Student: The target is the BofC protein from Brevibacillus fluminis.

Target sequence: MLTAGVTTYVMTNTKETMFSLPSLPQLLTGQKPAPVKAKVTELVLAHTYLCGSRDEERKPVLNDSIDKMLGDYAGWEIIGYQNGKLMLLKRENDISPLCKENGYFGINEDDILTLFNGMPKEKQVIQTYYPINTSRMEAGLPKEEVEALKKGIRIRDLAEYNSVLSTFVHFQADGTVSGGH

Starting minibinder sequence: QRENIELEYYKAKLKFFLRKYKRYEKRFKENGGKDDDDRERFKFFMRLFLIFLYLYKKEKRKQQ

Co-folded model of the target and the binder:
Amino acid sequence: MLTAGVTTYVMTNTKETMFSLPSLPQLLTGQKPAPVKAKVTELVLAHTYLCGSRDEERKPVLNDSIDKMLGDYAGWEIIGYQNGKLMLLKRENDISPLCKENGYFGINEDDILTLFNGMPKEKQVIQTYYPINTSRMEAGLPKEEVEALKKGIRIRDLAEYNSVLSTFVHFQADGTVSGGH
Amino acid sequence: QRENIELEYYKAKLKFFLRKYKRYEKRFKENGGKDDDDRERFKFFMRLFLIFLYLYKKEKRKQQ
């Protein structure tokens, strides 16, 4: 939902923000809304990563205003506030530590290129990407390379992650569900 | 033609993966051939280089 909404979020947020913001005459007259003095007792710091995983960290806080937290966490997005818990999100332009530590590309039961947490045989799915035309791949690659993907290709960083995705897209099955290959 | 675009794409991938392979192979040798991370990385990029070399040769034969 959040990932699918980057452009939609901005456009939707812009429309809602324009509708929900103090009117332009309020700003021009110098009349300011009362400051929000909600207390913050805990930060929930969430990361989203390009590989689809997410993590959270919770921290107690000593300062007690949202305005101060916004200053200290410039660049983070507020995604919620409830019961003294301020929820912040940072969208990382990298794969997660989990994906770096234990990421393997392979093929799932539906012949979809899939990133796994651990070897593909353990079936711990992190993210799916695109269907593979296995007949074309088996005809187009040496047998050992096809077997390596089925067994699991370890990736360790963003460059390796992107390299696997861009390599096997050449064997992507047609997106037309009725067409068949 | 679109087939020429495919060959240029494969060549670009070959150049990229060869550079990565050579970079990590050089690091591996400079570190005395003992760094497991460098070895795994140069093996990874060598594998991808060989895949695109195979694809390039196959596409070139199709365009005879």

Tutor: None of these binders has been made or tested, so all structures and binding effects are predictions.

Student: What happens with histidine in place of the binder's Leu55?

Tutor: Computed binding goes down sharply, and the starting sequence remains the working design. Leu55 only grazes the target's Gly140 and Phe171, yet with histidine the binder cannot be placed reliably. A polar ring may suit this spot poorly, though such light contacts hardly explain so large a loss.

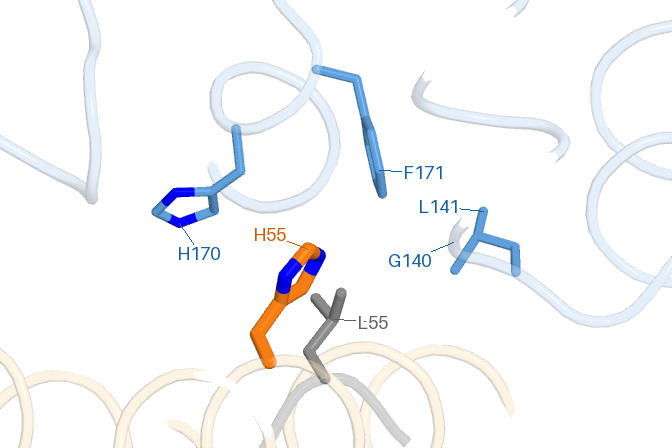
Histidine (orange) in place of the binder's Leu55 (gray), with target residues Gly140, Leu141, His170 and Phe171 in blue. The close-ups each come from a single predicted structure, whose polar contacts are dashed; some don't hold up in repeat predictions, and the text doesn't count them.

Student: What about tyrosine in place of Phe17, with phenylalanine in place of Tyr54?

Tutor: The predicted effect is positive, and both changes enter the working design. On the binder's first helix, Tyr17 still rests against the target's Ser163, and its hydroxyl adds a hydrogen bond there. On the second helix, Phe54 keeps contact with the target's Pro142 but leaves Gly140. Elsewhere, the binder's Arg47 reaches target Ala148, while its Lys13 and Phe45 lose target Ser166 and Glu160, respectively. The new hydrogen bond may help, but this step cannot separate the two changes.

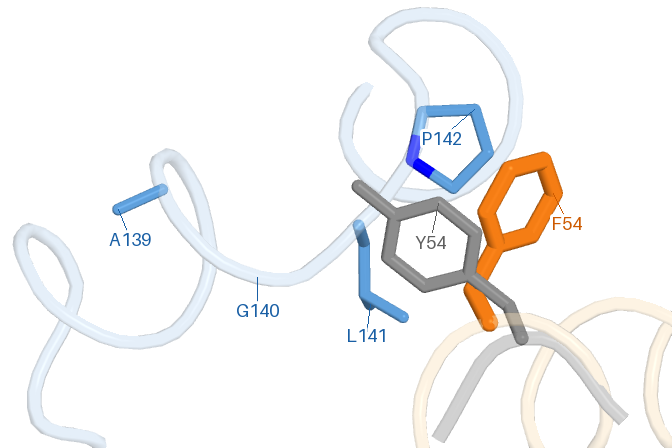
Phenylalanine in place of the binder's Tyr54, with target residues Ala139, Gly140, Leu141 and Pro142.

Student: And glutamine in place of Asp37, plus threonine in place of Leu48?

Tutor: The predicted effect is strongly negative, so neither is kept. In the working design, Asp37 forms a salt bridge with the target's Arg156, and Leu48 lies against the target's Ser163 and Thr167. The variant has no dependable bound arrangement. Glutamine removes a charge and threonine offers less nonpolar surface, so either could be responsible.

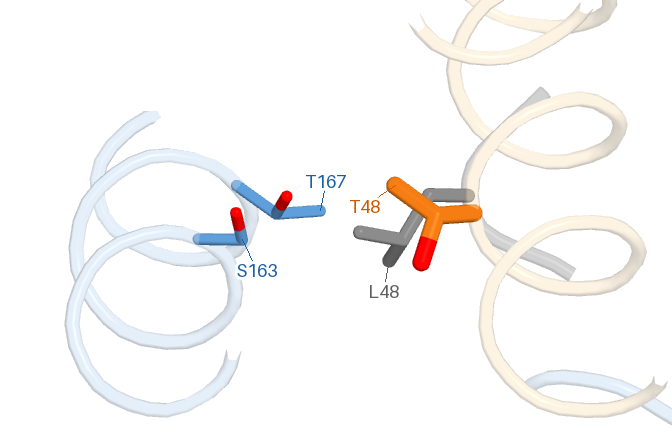
Threonine in place of the binder's Leu48, with target residues Ser163 and Thr167.

Student: How does the binder fare with glutamine in place of Lys22 and alanine in place of Met46?

Tutor: Computed binding goes down, and the working design stands. These positions, one on each helix, make no consistent contact with the target before or after, so the contacts leave the loss unexplained.

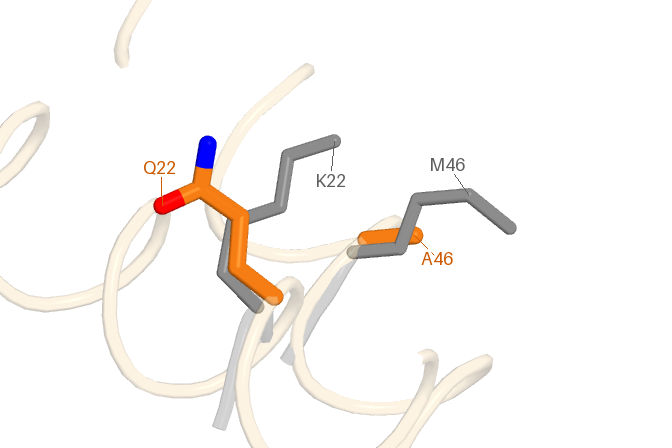
Glutamine in place of Lys22 and alanine in place of Met46 on the binder.

Student: What follows from arginine in place of Leu50 and glutamate in place of Lys58?

Tutor: Computed binding goes up greatly, and both are carried forward. Leu50 has no regular partner, whereas Arg50 forms a salt bridge with the target's Glu145. Lys58 only brushes the target's Ala139 and Gly140, whereas Glu58 pairs with the target's Arg136. Each new side chain on the second helix thus meets an opposite charge, a plausible source of the gain, though their shares are unknown.

The binder's Ile51 and Phe54 also settle against target Phe171, giving up target Glu145 and Pro142, respectively, and its Tyr9 gains a hydrogen bond to target His170.

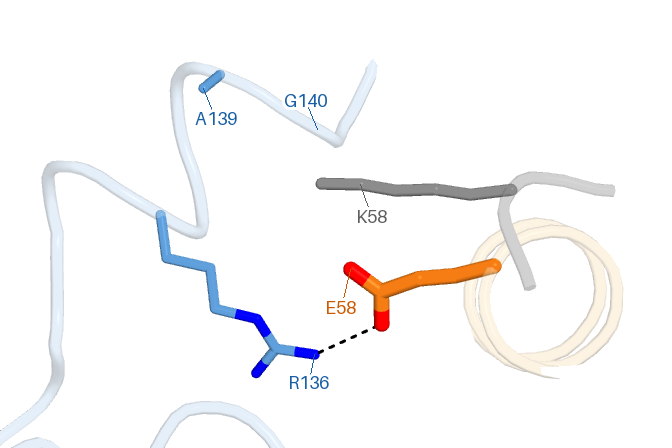
Glutamate in place of the binder's Lys58, with target residues Arg136, Ala139 and Gly140.

Student: What does arginine in place of Lys26 do?

Tutor: The predicted effect is neutral, and Lys26 stays. The change preserves a positive charge on the binder's first helix, where neither side chain engages the target.

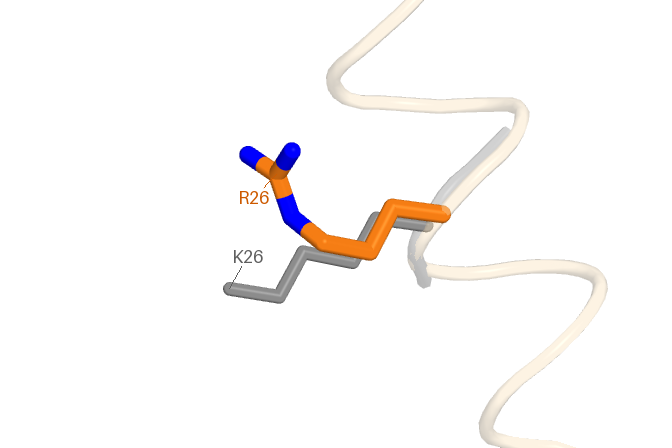
Arginine in place of Lys26 on the binder.

Student: How about histidine in place of Arg47, with tryptophan in place of Glu59?

Tutor: Computed binding holds about level, so the working design is unchanged. Arg47 lies along the target's Glu145, Ala148 and Ile153, with a salt bridge to Glu145, while histidine offers just a hydrogen bond to that glutamate. Binder position 59 finds no partner either way.

Meanwhile, the binder's Lys13 regains target Ser166, its Tyr17 shifts to hydrogen bonds with target Thr167 and the Ser163 backbone, and its Tyr10 loses target His170. These gains and losses may offset each other.

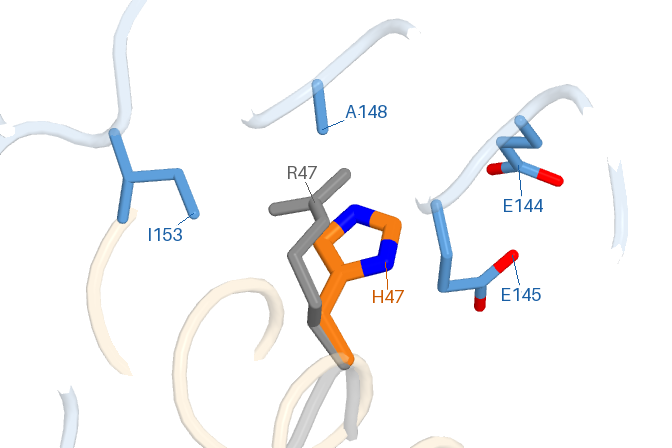
Histidine in place of the binder's Arg47, with target residues Glu144, Glu145, Ala148 and Ile153.

Student: And serine in place of Tyr9, with tyrosine in place of Phe54?

Tutor: This step leaves computed binding much the same and is not adopted. Serine loses Tyr9's ring contact and hydrogen bond with the target's His170. Either ring at binder position 54 meets target Gly140, Leu141 and Phe171, suggesting that the hydroxyl matters little there. The binder's Lys13 and Tyr17 rearrange as in the previous step, perhaps compensating, while its Arg47 and Leu48 lose target Ile153 and Thr167, respectively.

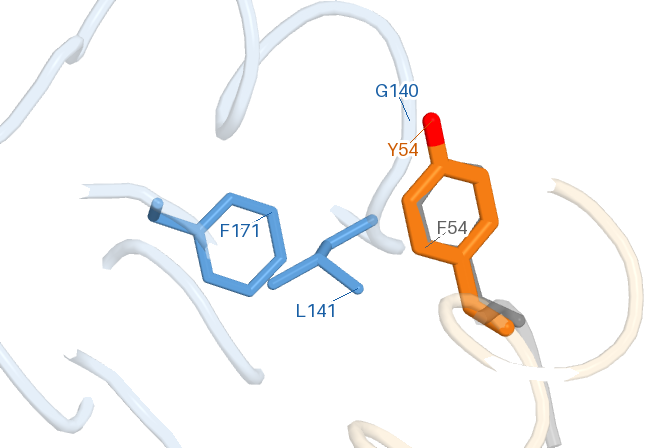
Tyrosine in place of the binder's Phe54, with target residues Gly140, Leu141 and Phe171.

Student: What happens with tryptophan in place of Phe45?

Tutor: The predicted effect is positive, and Trp45 joins the working design. Phenylalanine at this second-helix position scarcely reaches the target's Glu160, but tryptophan spreads across Ala159, Glu160 and Ser163. As the only change, it earns the credit, probably because its larger ring covers surface that phenylalanine leaves open.

The binder's Tyr10 and Lys13 also gain hydrogen bonds to target His170 and Ser166, respectively, and its Tyr17 moves its bond to the backbone of target Ser163. Its Phe44 loses that serine, and its Arg47 loses target Ile153.

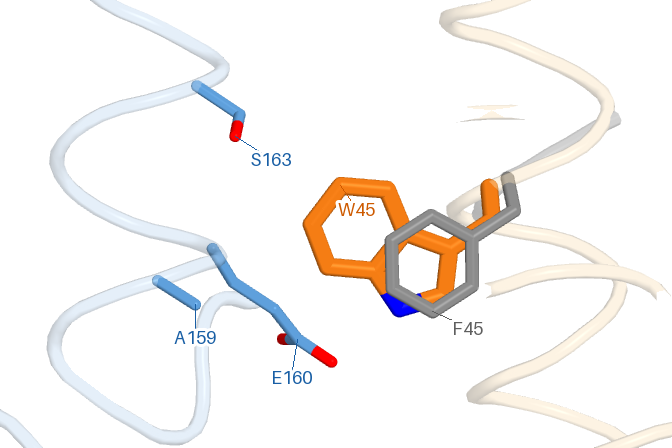
Tryptophan in place of the binder's Phe45, with target residues Ala159, Glu160 and Ser163.

Student: What about lysine in place of Ile51 and proline in place of Glu58?

Tutor: Computed binding goes down steeply, and both are discarded. Ile51 nestles among the target's Leu141, Glu145, Thr167, Phe168 and Phe171, while Glu58 pairs with target Arg136. The variant yields no trustworthy placement. Lysine would bury a charge in a largely nonpolar patch, and proline would remove the salt bridge and could distort the helix. Either or both may cause the loss.

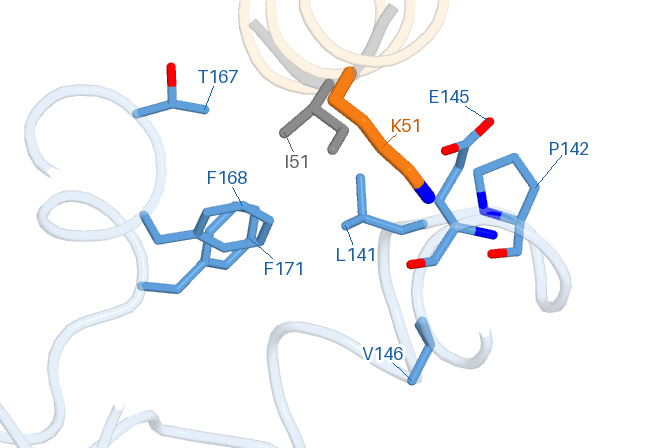
Lysine in place of the binder's Ile51, overlaid on the earlier design's pose, with target residues including Leu141, Glu145, Thr167, Phe168 and Phe171.

Student: And tyrosine in place of Phe42?

Tutor: Computed binding is essentially unchanged, so Phe42 remains. Neither ring at this second-helix position has a lasting contact with the target, and the added hydroxyl finds no partner there.

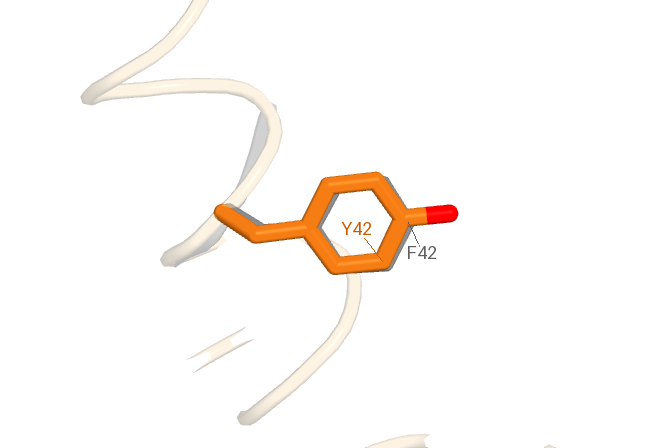
Tyrosine in place of Phe42 on the binder.

Student: What does threonine in place of Leu55 do?

Tutor: Its predicted effect is negative, and leucine is retained. In the current working design, Leu55 sits against the target's His170 and Phe171, while threonine keeps only His170. The binder's Glu58 also loses its salt bridge to target Arg136, although its Arg50 gains one to target Glu144 and its Leu48 reaches target Val164. Together with the histidine result, this suggests that the spot prefers a nonpolar side chain with leucine's reach.

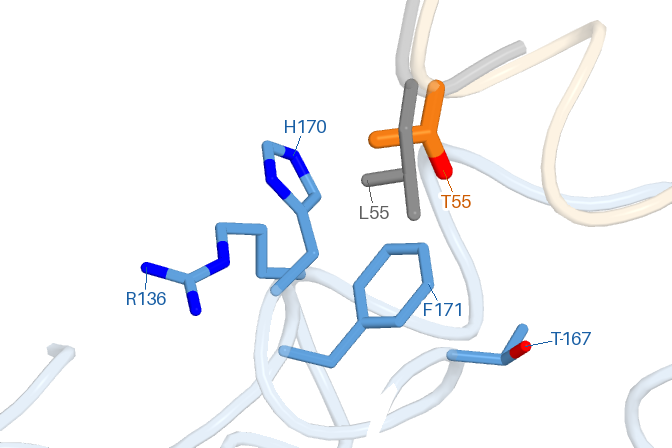
Threonine in place of the binder's Leu55, with target residues Arg136, Thr167, His170 and Phe171.

Student: How about alanine in place of Glu8, with phenylalanine in place of Tyr10?

Tutor: The pair has a neutral predicted effect and is left out. Binder position 8 has no target partner in either form. Phe10 keeps the ring contact with target His170 but cannot make tyrosine's hydrogen bond, and the binder's Asp37 loses its salt bridge to target Arg156. Neither polar link appears essential here.

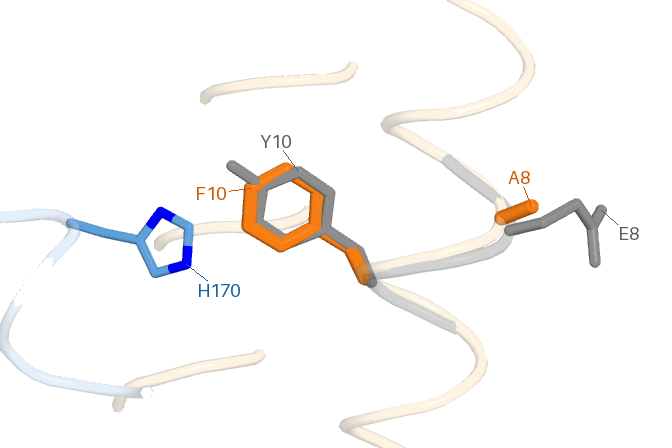
Phenylalanine in place of Tyr10 and alanine in place of Glu8 on the binder, with target residue His170.

Student: What comes of tyrosine in place of Phe52?

Tutor: Computed binding hardly moves, and Phe52 stays. Both rings lean on the target's Thr167 and His170. Tyrosine adds a hydrogen bond to that histidine, and the binder's Tyr17 gains one to target Ser166. Such bonds may merely replace those the groups would make with water.

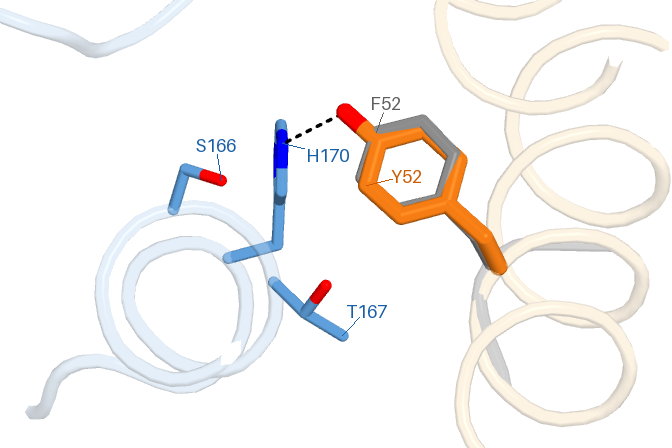
Tyrosine in place of the binder's Phe52, with target residues Ser166, Thr167 and His170.

Student: And threonine in place of Tyr9, with serine in place of Asp35?

Tutor: The predicted effect is neutral, and neither is taken up. Threonine loses Tyr9's hydrogen bond to the target's His170, while position 35, in a binder loop, engages the target in neither form. As with serine at position 9 earlier, that bond seems dispensable.

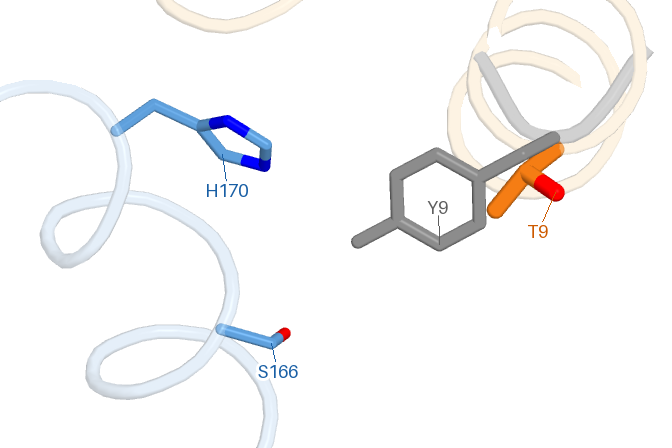
Threonine in place of the binder's Tyr9, with target residues Ser166 and His170.

Student: Which design comes out best overall?

Tutor: The working design carrying Tyr17, Trp45, Arg50, Phe54 and Glu58, whose computed binding is far above that of the start.

Final sequence: QRENIELEYYKAKLKFYLRKYKRYEKRFKENGGKDDDDRERFKFWMRLFRIFLFLYKEEKRKQQ

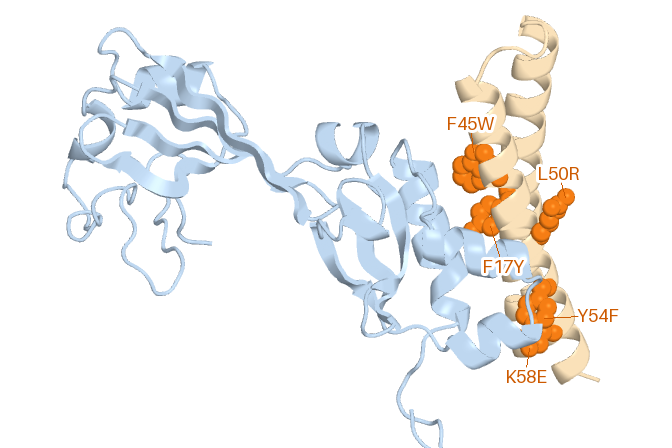
The whole final complex, with the target pale blue, the binder pale orange and side chains that differ from the start as orange spheres.

Student: What does this target want from a binder?

Tutor: The predictions favor a nonpolar face on the binder's second helix. Phe44, Leu48 and Phe52 follow the target surface from Ile153 and Val164 to Thr167 and His170, while the binder's Ile51, Leu55 and an aromatic ring at 54 gather around target Phe171. Single changes support tryptophan at 45 and leucine at 55 most directly.

Around that face, they favor complementary charges: binder Arg41 with target Asp157 and Glu160, binder Arg47 and Arg50 with target Glu145, and binder Glu58 with target Arg136. Arg50 and Glu58 are supported as a pair. On the first helix, Tyr17 supplies a ring and hydrogen bonding beside target Ser163 and Thr167, whereas hydrogen bonds to target His170 seem to add little.

They disfavor polar replacements for the binder's Leu55. With less certainty, since these changes come paired with others, they also argue against a small polar residue at 48, a charge at 51 and proline at 58.